Designing a nanobody against a DUF2017 protein

The target is a DUF2017 domain-containing protein from Verrucomicrobiae, or possibly one domain of it. The site is mostly helical, with an adjoining loop, and mixes charged and hydrophobic side chains.

Target sequence: MKARRLDDGGMSVILDQREWRIFSALLAQYASGLDRPPPPSHSSKDPLIEESNTWLREMQATHRQNLVKRAATWLETGSSSSTEDSSQKMLRLSGHDVEWMLQVFNDLRVSHWMLLGCPNEVDLKGEKWTEAQLPSVWSMGLCGMFQSLLLQALNGSGKPGDPSGDELTP

The binder is a 116-residue nanobody whose binding loops are CDR1, CDR2 and CDR3.

Starting sequence: QVQLQESGGGLVQPGGSLRLSCAASGDVDSIIVIGWYRQSPGKQRELVATIFWYGRKHHVYSVKGRFTISRENAKNAWYLQMNSLKPEDTGVYYCHAFRDLFEQSWGQGTQVTVSS

Modelled complex:
Amino acid sequence: MKARRLDDGGMSVILDQREWRIFSALLAQYASGLDRPPPPSHSSKDPLIEESNTWLREMQATHRQNLVKRAATWLETGSSSSTEDSSQKMLRLSGHDVEWMLQVFNDLRVSHWMLLGCPNEVDLKGEKWTEAQLPSVWSMGLCGMFQSLLLQALNGSGKPGDPSGDELTP
Amino acid sequence: QVQLQESGGGLVQPGGSLRLSCAASGDVDSIIVIGWYRQSPGKQRELVATIFWYGRKHHVYSVKGRFTISRENAKNAWYLQMNSLKPEDTGVYYCHAFRDLFEQSWGQGTQVTVSS
């Protein structure tokens, strides 16, 4: 996969068939409204603090709903399907598309992390995941891969990290 | 649909080597991760090593430096090279494929026995 900044502040992203299937599946998973545990309930005796916490939760929920709509809309109508050949998908992303896609991948990573029970870095790299948990573990890694691609292209590098050697993943 | 078939298991002395093979058929282009798992007698199945389609590898601590996961170029086959085998490496080894973010496939397993 490759990504390159454009002069208009947008980005060109080239994906092979497998990379496109994964990229679109992650966005579709987010667009379907992936379930996440509710935030921990906590209360304050101070009404102003409690009102502020309620307002913050509502803003965050609204922002997440906006991201869900952007992902759904982009998958249905806004995606560019121009390819150089049948084995590759070329995406033309506006600077705005890049911004919300980075937020989607981050929120999707957090959602999977919460479904796994909020593991620390040592446990996440550990070996105790059940068959039912493995999809979430690997989805976190895949989100990170696409975030890295987009971020590196914004900084003038458009290639994923070197896959040589033994690295801890998902 | 993806089908997996393991081979290469057997009986070996401590310090010996084996190479396990996993052949995939069906929609192999949907495979994201190939993994090797093992089940020792009386224990739960545990991860040994994984490889992503783009080549990133991971090996669990107990086999790091002794085992190497790899993919055959231009083929739908993966390998686990097992060197410096120990009796605690004894078990049934399974090939596992994760695909399309929601599907998993398992092979039937191949027996590895390390005994003096």
């Amino acid at each position: 996969m490759k990504a390159r900044r454009l002069d208009d502040g947008g980005m060109s992203v080239i994906l092979d068939q497998r990379e496109w299937r994964i990229f679109s599946a992650l966005l579709a998973q987010y667009a379907s409204g992936l379930d996440r545990p509710p935030p921990p309930s906590h209360s304050s005796k101070d009404p102003l603090i409690e009102e502020s916490n309620t307002w913050l939760r509502e803003m965050q929920a609204t922002h997440r709903q906006n991201l869900v709509k952007r992902a759904a809309t982009w998958l249905e109508t806004g995606s560019s399907s121009s390819t150089e050949d049948s084995s590759q998908k070329m995406l033309r992303l506006s600077g705005h598309d890049v911004e919300w896609m980075l937020q989607v991948f981050n929120d999707l990573r957090v959602s999977h992390w919460m479904l796994l029970g909020c593991p620390n870095e040592v446990d996440l790299k550990g070996e105790k995941w059940t068959e039912a948990q493995l999809p979430s573990v690997w989805s976190m890694g895949l989100c990170g891969m696409f975030q890295s691609l987009l971020l590196q292209a914004l900084n003038g590098s458009g290639k994923p990290g070197d896959p040589s050697g033994d690295e801890l993943t998902p | 649909q993806v089908q997996l078939q393991e081979s290469g298991g057997g009986l070996v002395q401590p310090g010996g080597s084996l190479r396990l093979s996993c052949a995939a058929s069906g929609d192999v282009d949907s495979i994201i991760v190939i993994g090797w798992y093992r089940q020792s007698p009386g224990k739960q199945r545990e991860l040994v090593a994984t490889i992503f389609w783009y080549g990133r590898k991971h090996h669990v601590y107990s086999v790091k430096g002794r085992f190497t996961i790899s993919r055959e170029n231009a083929k739908n086959a993966w390998y686990l090279q097992m060197n410096s085998l120990k009796p605690e490496d004894t078990g049934v080894y399974y090939c596992h494929a994760f695909r399309d973010l929601f599907e998993q496939s398992w092979g039937q397993g191949t027996q590895v026995t390390v005994s003096s």

Numbering is sequential along each chain, without an antibody scheme. Every structure and effect on binding here is computed, and none is measured. Each mutant changes the binder and is compared with its parent, the best design so far.

1. Problem: What does Ile32→Leu do in CDR1? Solution: It is predicted to be strongly deleterious. Ile32 rests against target Ile22 and Leu142, whereas the mutant cannot be placed reliably. Both side chains are hydrophobic and equal in size, so the position of the branch probably matters. Ile32 stays.

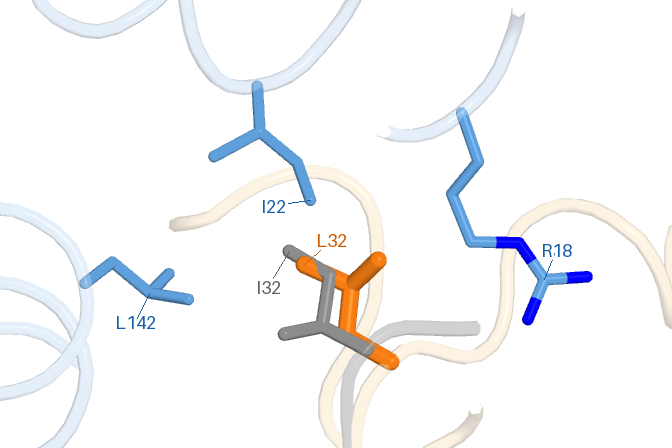
Ile32→Leu near target Arg18, Ile22 and Leu142, with the old side chain gray, the new one orange and target residues blue. These views use one predicted model apiece and draw its polar contacts as dashes; the text follows the consensus of the predictions, so the two can differ.

2. Problem: How does Ser30→Met/Asp100→Glu, in CDR1 and CDR3, fare? Solution: Predicted binding is reduced. Met30 leans on target Arg21, which serine only grazed, and Glu100 keeps aspartate's salt bridge to it. However, binder Asp29 loses its salt bridge to target Arg18, and binder Tyr61 its backbone hydrogen bond to target Glu127. These losses may outweigh the added packing, and the pair is dropped.

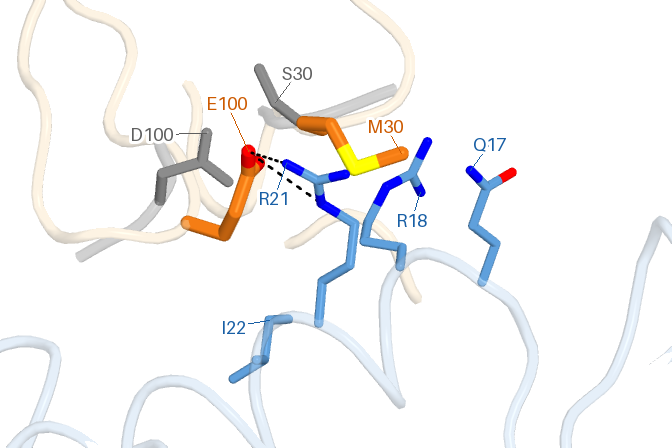
Ser30→Met/Asp100→Glu near target Arg18, Arg21 and Ile22.

3. Problem: What follows from Trp53→Tyr/Gly55→Met in CDR2? Solution: The mutant underperforms badly in silico, and its placement is uncertain. In the parent, Trp53 spans target Arg18, Ile22, Leu142 and Met145, while Gly55 has no stable partner. A smaller ring may cover that patch poorly, or replacing glycine may strain the loop. Neither change is kept.

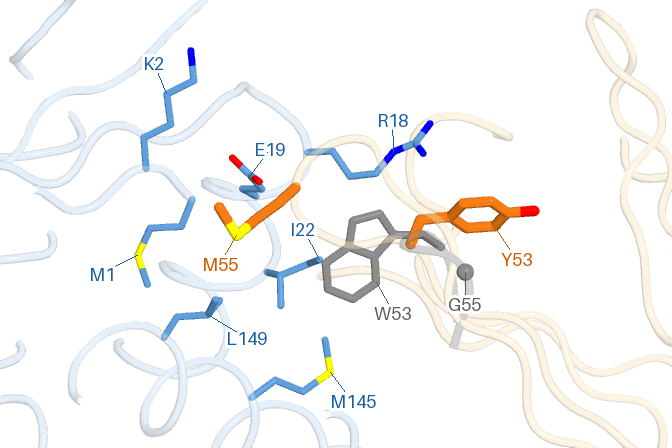
Trp53→Tyr/Gly55→Met near target Arg18, Ile22 and Met145.

4. Problem: What is the effect of Gly55→Asp/Phe98→Leu, in CDR2 and CDR3? Solution: The modelled interface deteriorates. Position 55 still has no lasting contact. Phe98 lies against target Pro135 and Trp138, but leucine reaches only Trp138, and binder Tyr61 loses its bond to target Glu127. Losing the flat ring is a plausible cause, though it is not isolated. The parent stands.

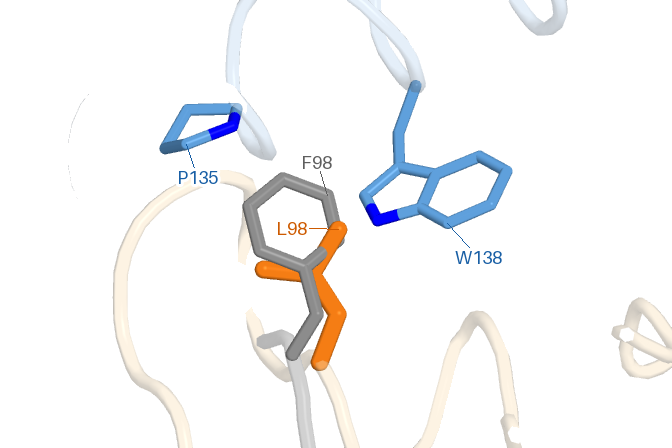
Phe98→Leu beside target Pro135 and Trp138.

5. Problem: How does Phe98→Ile behave alone? Solution: It is predicted to be deleterious and is set aside. No dependable binding geometry emerges, so its contacts are unknown. A branched aliphatic group probably cannot match phenylalanine's fit against the rings of target Pro135 and Trp138.

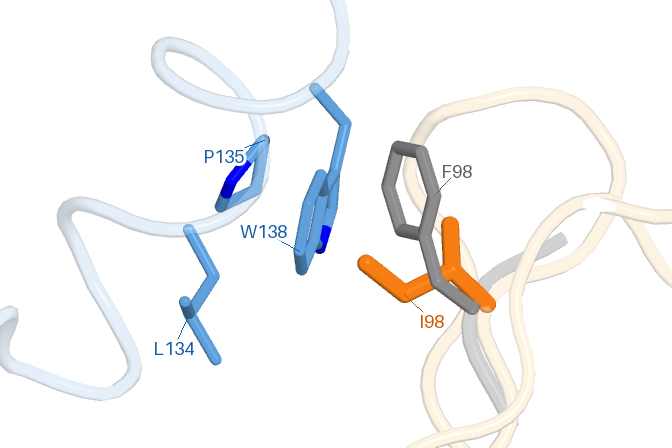
Phe98→Ile near target Leu134, Pro135 and Trp138.

6. Problem: What does Trp53→Asp/Leu101→Tyr do in CDR2 and CDR3? Solution: Predicted binding is sharply reduced, and the complex is too uncertain to interpret. Aspartate puts a small, charged group where Trp53 covered a largely hydrophobic patch. Tyrosine adds bulk where Leu101 met target Ala25 and Leu26. Either could be responsible, and both are discarded.

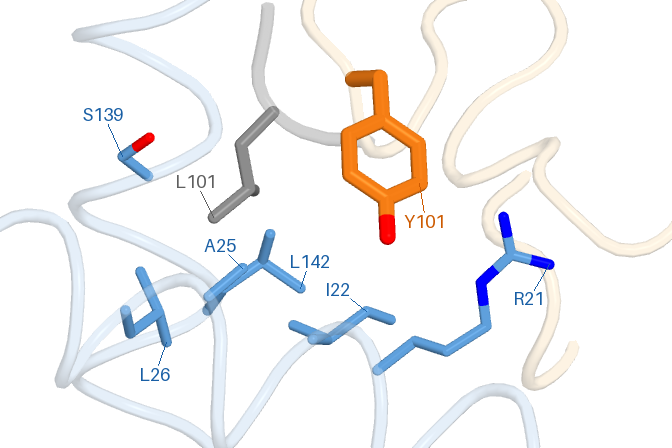
Leu101→Tyr, overlaid on the parent's pose, near target Ala25 and Leu26.

7. Problem: Does His58→Thr in CDR2 matter? Solution: It is predicted to be neutral. His58 only brushes target Lys125, and threonine has no steady partner, so there seems little to lose. A hydrogen bond from binder Gln104 to the backbone of target Glu131 also disappears, without evident cost. The parent is retained.

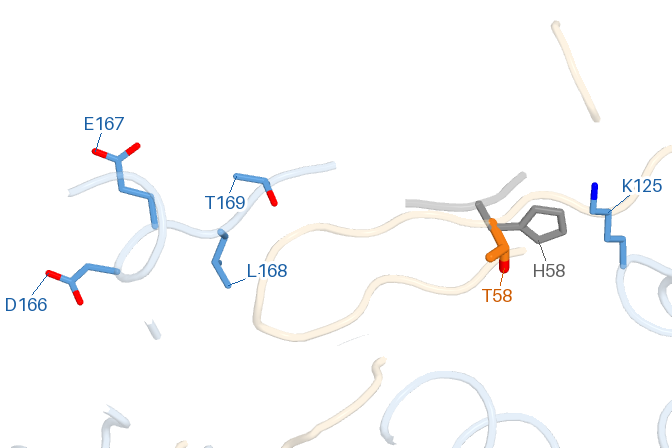
His58→Thr near target Lys125.

8. Problem: How does His58→Tyr/Asp100→Thr, in CDR2 and CDR3, compare? Solution: It outperforms in silico and becomes the parent. Tyr58 lies against target Lys125, whose long aliphatic stem can support a ring. Thr100 gives up the salt bridge to target Arg21 but nestles against Arg21 and Ile22. Binder Thr50 now meets target Trp138, and binder Phe102 meets target Leu26 as Leu101 withdraws. The gain belongs to the pair.

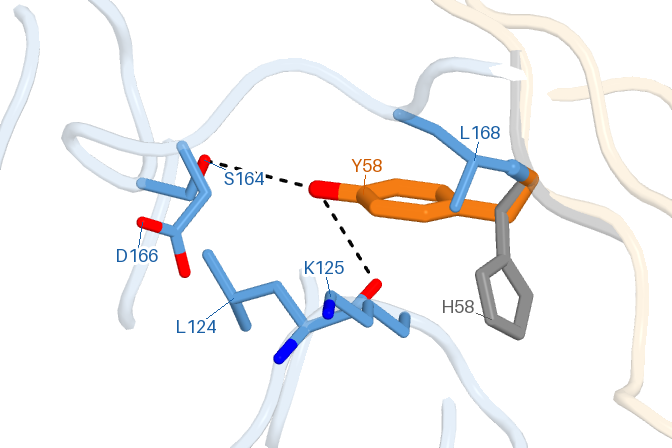
His58→Tyr near target Leu124 and Lys125, with the old binder overlaid on the new pose.

9. Problem: What comes of Tyr54→Phe/Arg56→Asn in CDR2? Solution: Predicted binding is reduced. Tyr54 has no steady contact in this parent, while Phe54 reaches target Leu168. Asn56 loses arginine's glancing contact with target Glu167. These small shifts do not explain the decline, and the changes are dropped.

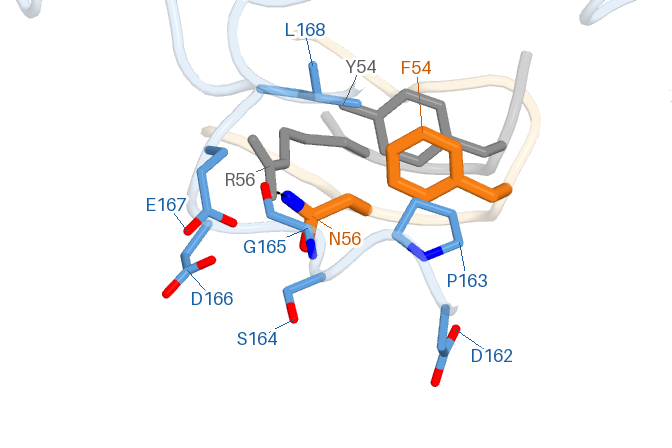
Tyr54→Phe/Arg56→Asn near target Glu167 and Leu168.

10. Problem: How does Asp29→Asn/Phe98→Trp, in CDR1 and CDR3, perform? Solution: The modelled interface deteriorates greatly. Asn29 keeps the backbone hydrogen bond to target Arg18 but, being uncharged, forfeits the salt bridge. Trp98 still meets target Pro135 and Trp138, yet binder Thr100 and Phe102 lose their packing with target Arg21 and Leu26, respectively. The larger ring may displace CDR3, although the lost charge could also matter. The parent stays.

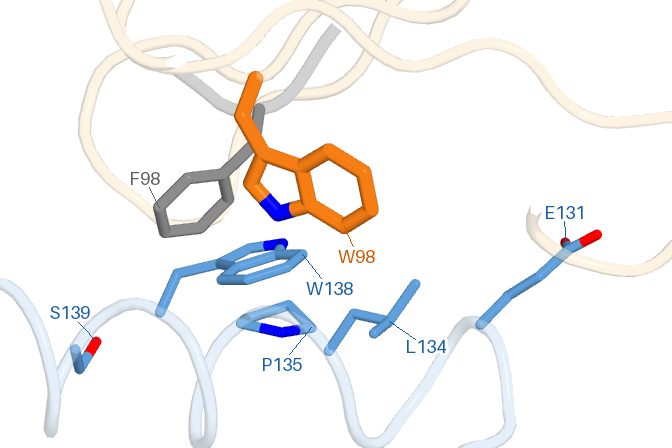
Phe98→Trp beside target Pro135 and Trp138.

11. Problem: What happens with Leu101→Gly in CDR3? Solution: It is predicted to be beneficial and is carried forward. Leucine by now only skims target Ala25, as does glycine, and binder Thr50 loses contact with target Trp138. The contacts do not explain the gain. Glycine may let the loop settle more comfortably while shedding an underused hydrophobic side chain.

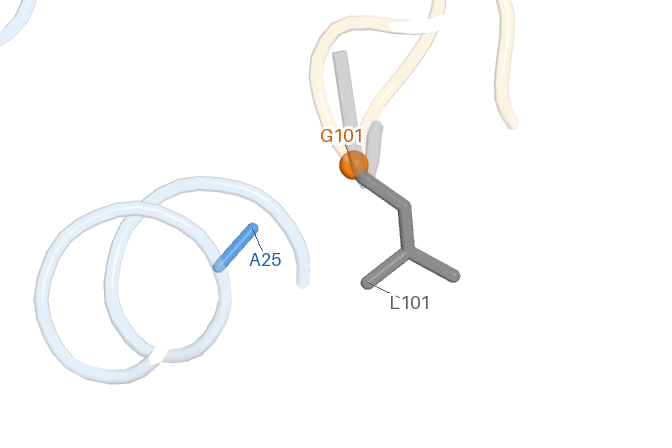
Leu101→Gly near target Ala25.

12. Problem: What does Tyr54→Asp/Arg56→Tyr do in CDR2? Solution: The mutant underperforms by a wide margin in silico and is discarded. Tyr54 rests on target Pro170 in this parent, whereas Asp54 merely grazes target Met145. Neither residue at 56 holds a steady contact. A charge beside nonpolar surface may be costly, but the two changes cannot be separated.

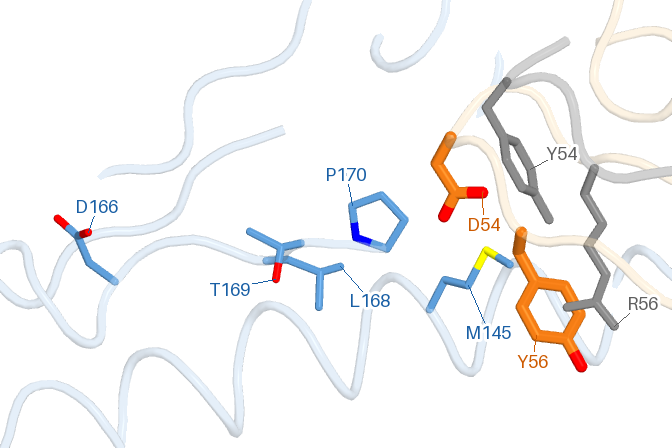
Tyr54→Asp/Arg56→Tyr near target Met145 and Pro170.

13. Problem: What is the result of Phe52→Trp/Phe102→Leu, in CDR2 and CDR3? Solution: The modelled interface improves, making this the parent. Trp52 keeps phenylalanine's contact with target Trp138 and extends to Leu142. Leu102 meets target Ala25, Leu26 and Gln29, as Phe102 did. Binder Thr100 gains a hydrogen bond to target Arg21, while binder Asp29 loses its salt bridge, and binder Val33 and His96 leave target Trp138. Broader hydrophobic coverage by Trp52 may help, but neither change is tested alone.

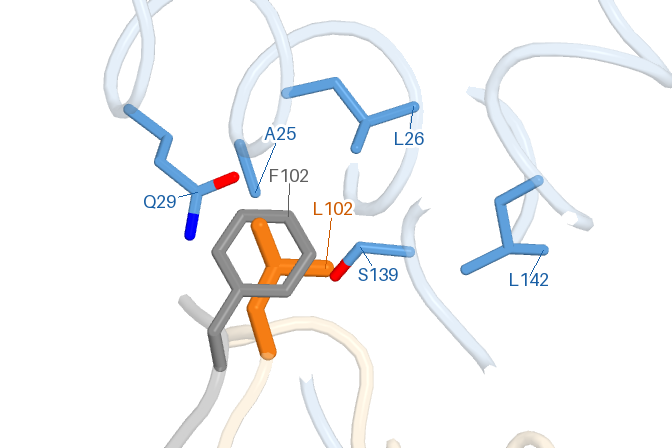
Phe102→Leu beside target Ala25, Leu26 and Gln29.

14. Problem: How does Thr50→Glu/Tyr58→Asp in CDR2 fare? Solution: It is predicted to be highly deleterious. Tyr58 lies along target Lys125 and Glu127 and hydrogen-bonds to the latter; Asp58 offers only a salt bridge to Lys125. Glu50 touches target Trp138, as threonine did, but brings a charge to that aromatic surface. Binder framework residues Leu47 and Val60 also lose target Glu127. The new salt bridge apparently cannot compensate, and the parent stands.

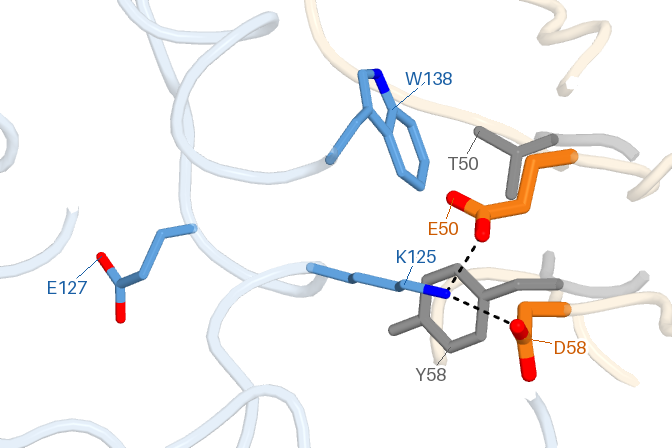
Thr50→Glu/Tyr58→Asp near target Lys125, Glu127 and Trp138.

15. Problem: What does Tyr58→Glu do alone? Solution: Predicted binding is reduced, so Tyr58 stays. Glutamate only brushes target Leu124, giving up tyrosine's packing and hydrogen bond, and binder Leu47 and Val60 again lose target Glu127. This suggests that the ring and hydroxyl help hold the target loop, while an acid may be repelled by Glu127.

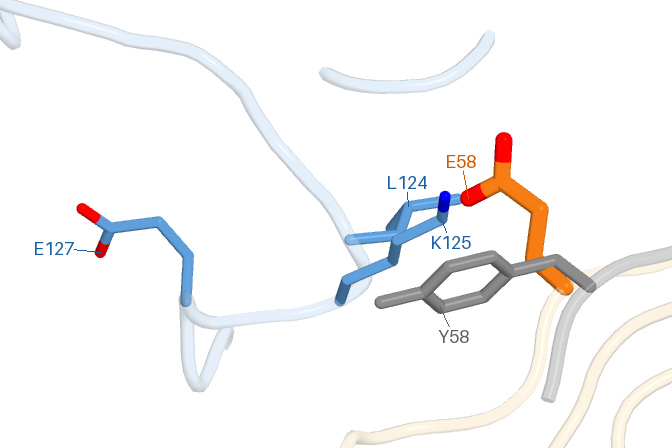
Tyr58→Glu near target Leu124, Lys125 and Glu127.

16. Problem: What follows from the CDR3 reversion Thr100→Asp? Solution: Predicted binding is essentially unchanged, and Thr100 is retained. Aspartate still fits against target Arg21 and Ile22, replacing the hydrogen bond to Arg21 with a salt bridge, while binder Asp27 loses its own bridge to that arginine. The exchange appears even. It also hints that Tyr58 drove the gain in mutant 8, though the background differs.

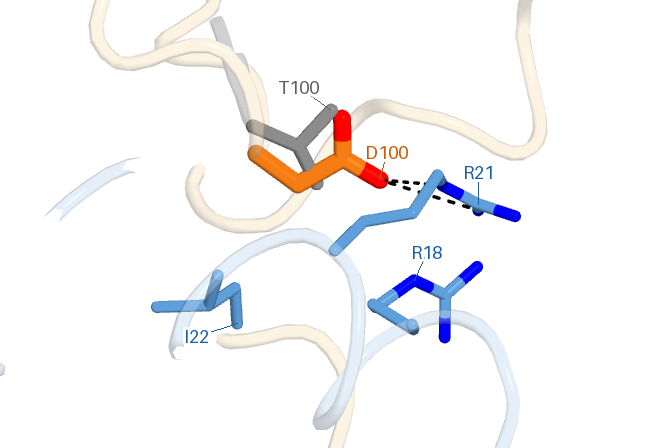
Thr100→Asp near target Arg18, Arg21 and Ile22.

The best design is mutant 13, carrying Phe52→Trp/His58→Tyr/Asp100→Thr/Leu101→Gly/Phe102→Leu. It far outperforms the starting design in silico, and its interface is modelled with confidence.

Final sequence: QVQLQESGGGLVQPGGSLRLSCAASGDVDSIIVIGWYRQSPGKQRELVATIWWYGRKYHVYSVKGRFTISRENAKNAWYLQMNSLKPEDTGVYYCHAFRTGLEQSWGQGTQVTVSS

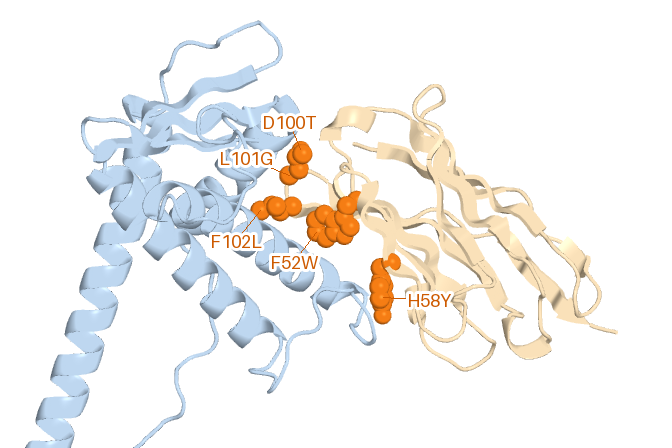
The final complex, with the target pale blue, the binder pale orange and side chains that differ from the start as orange spheres.

The predictions favor close hydrophobic coverage of the target's helices. Binder Ile32 and Trp53 share target Ile22 and Leu142, binder Trp52 covers target Trp138 and Leu142, and binder Phe98 fits target Pro135 and Trp138. The evidence is most direct for Ile32 and Phe98, since positions 52 and 53 change only in pairs.

Around that core, the predictions favor tyrosine at binder position 58 for target Lys125 and Glu127, and either threonine or aspartate at 100 for target Arg21. They also favor glycine at 101, beside a hydrophobic residue at 102 facing target Ala25 and Leu26. They disfavor leucine at 32, isoleucine at 98 and acids at 58 and, less certainly, smaller residues at 53, other replacements at 98 and acids at 50 or 54. On this target, a new salt bridge appears to be a poor trade for a well-fitted ring.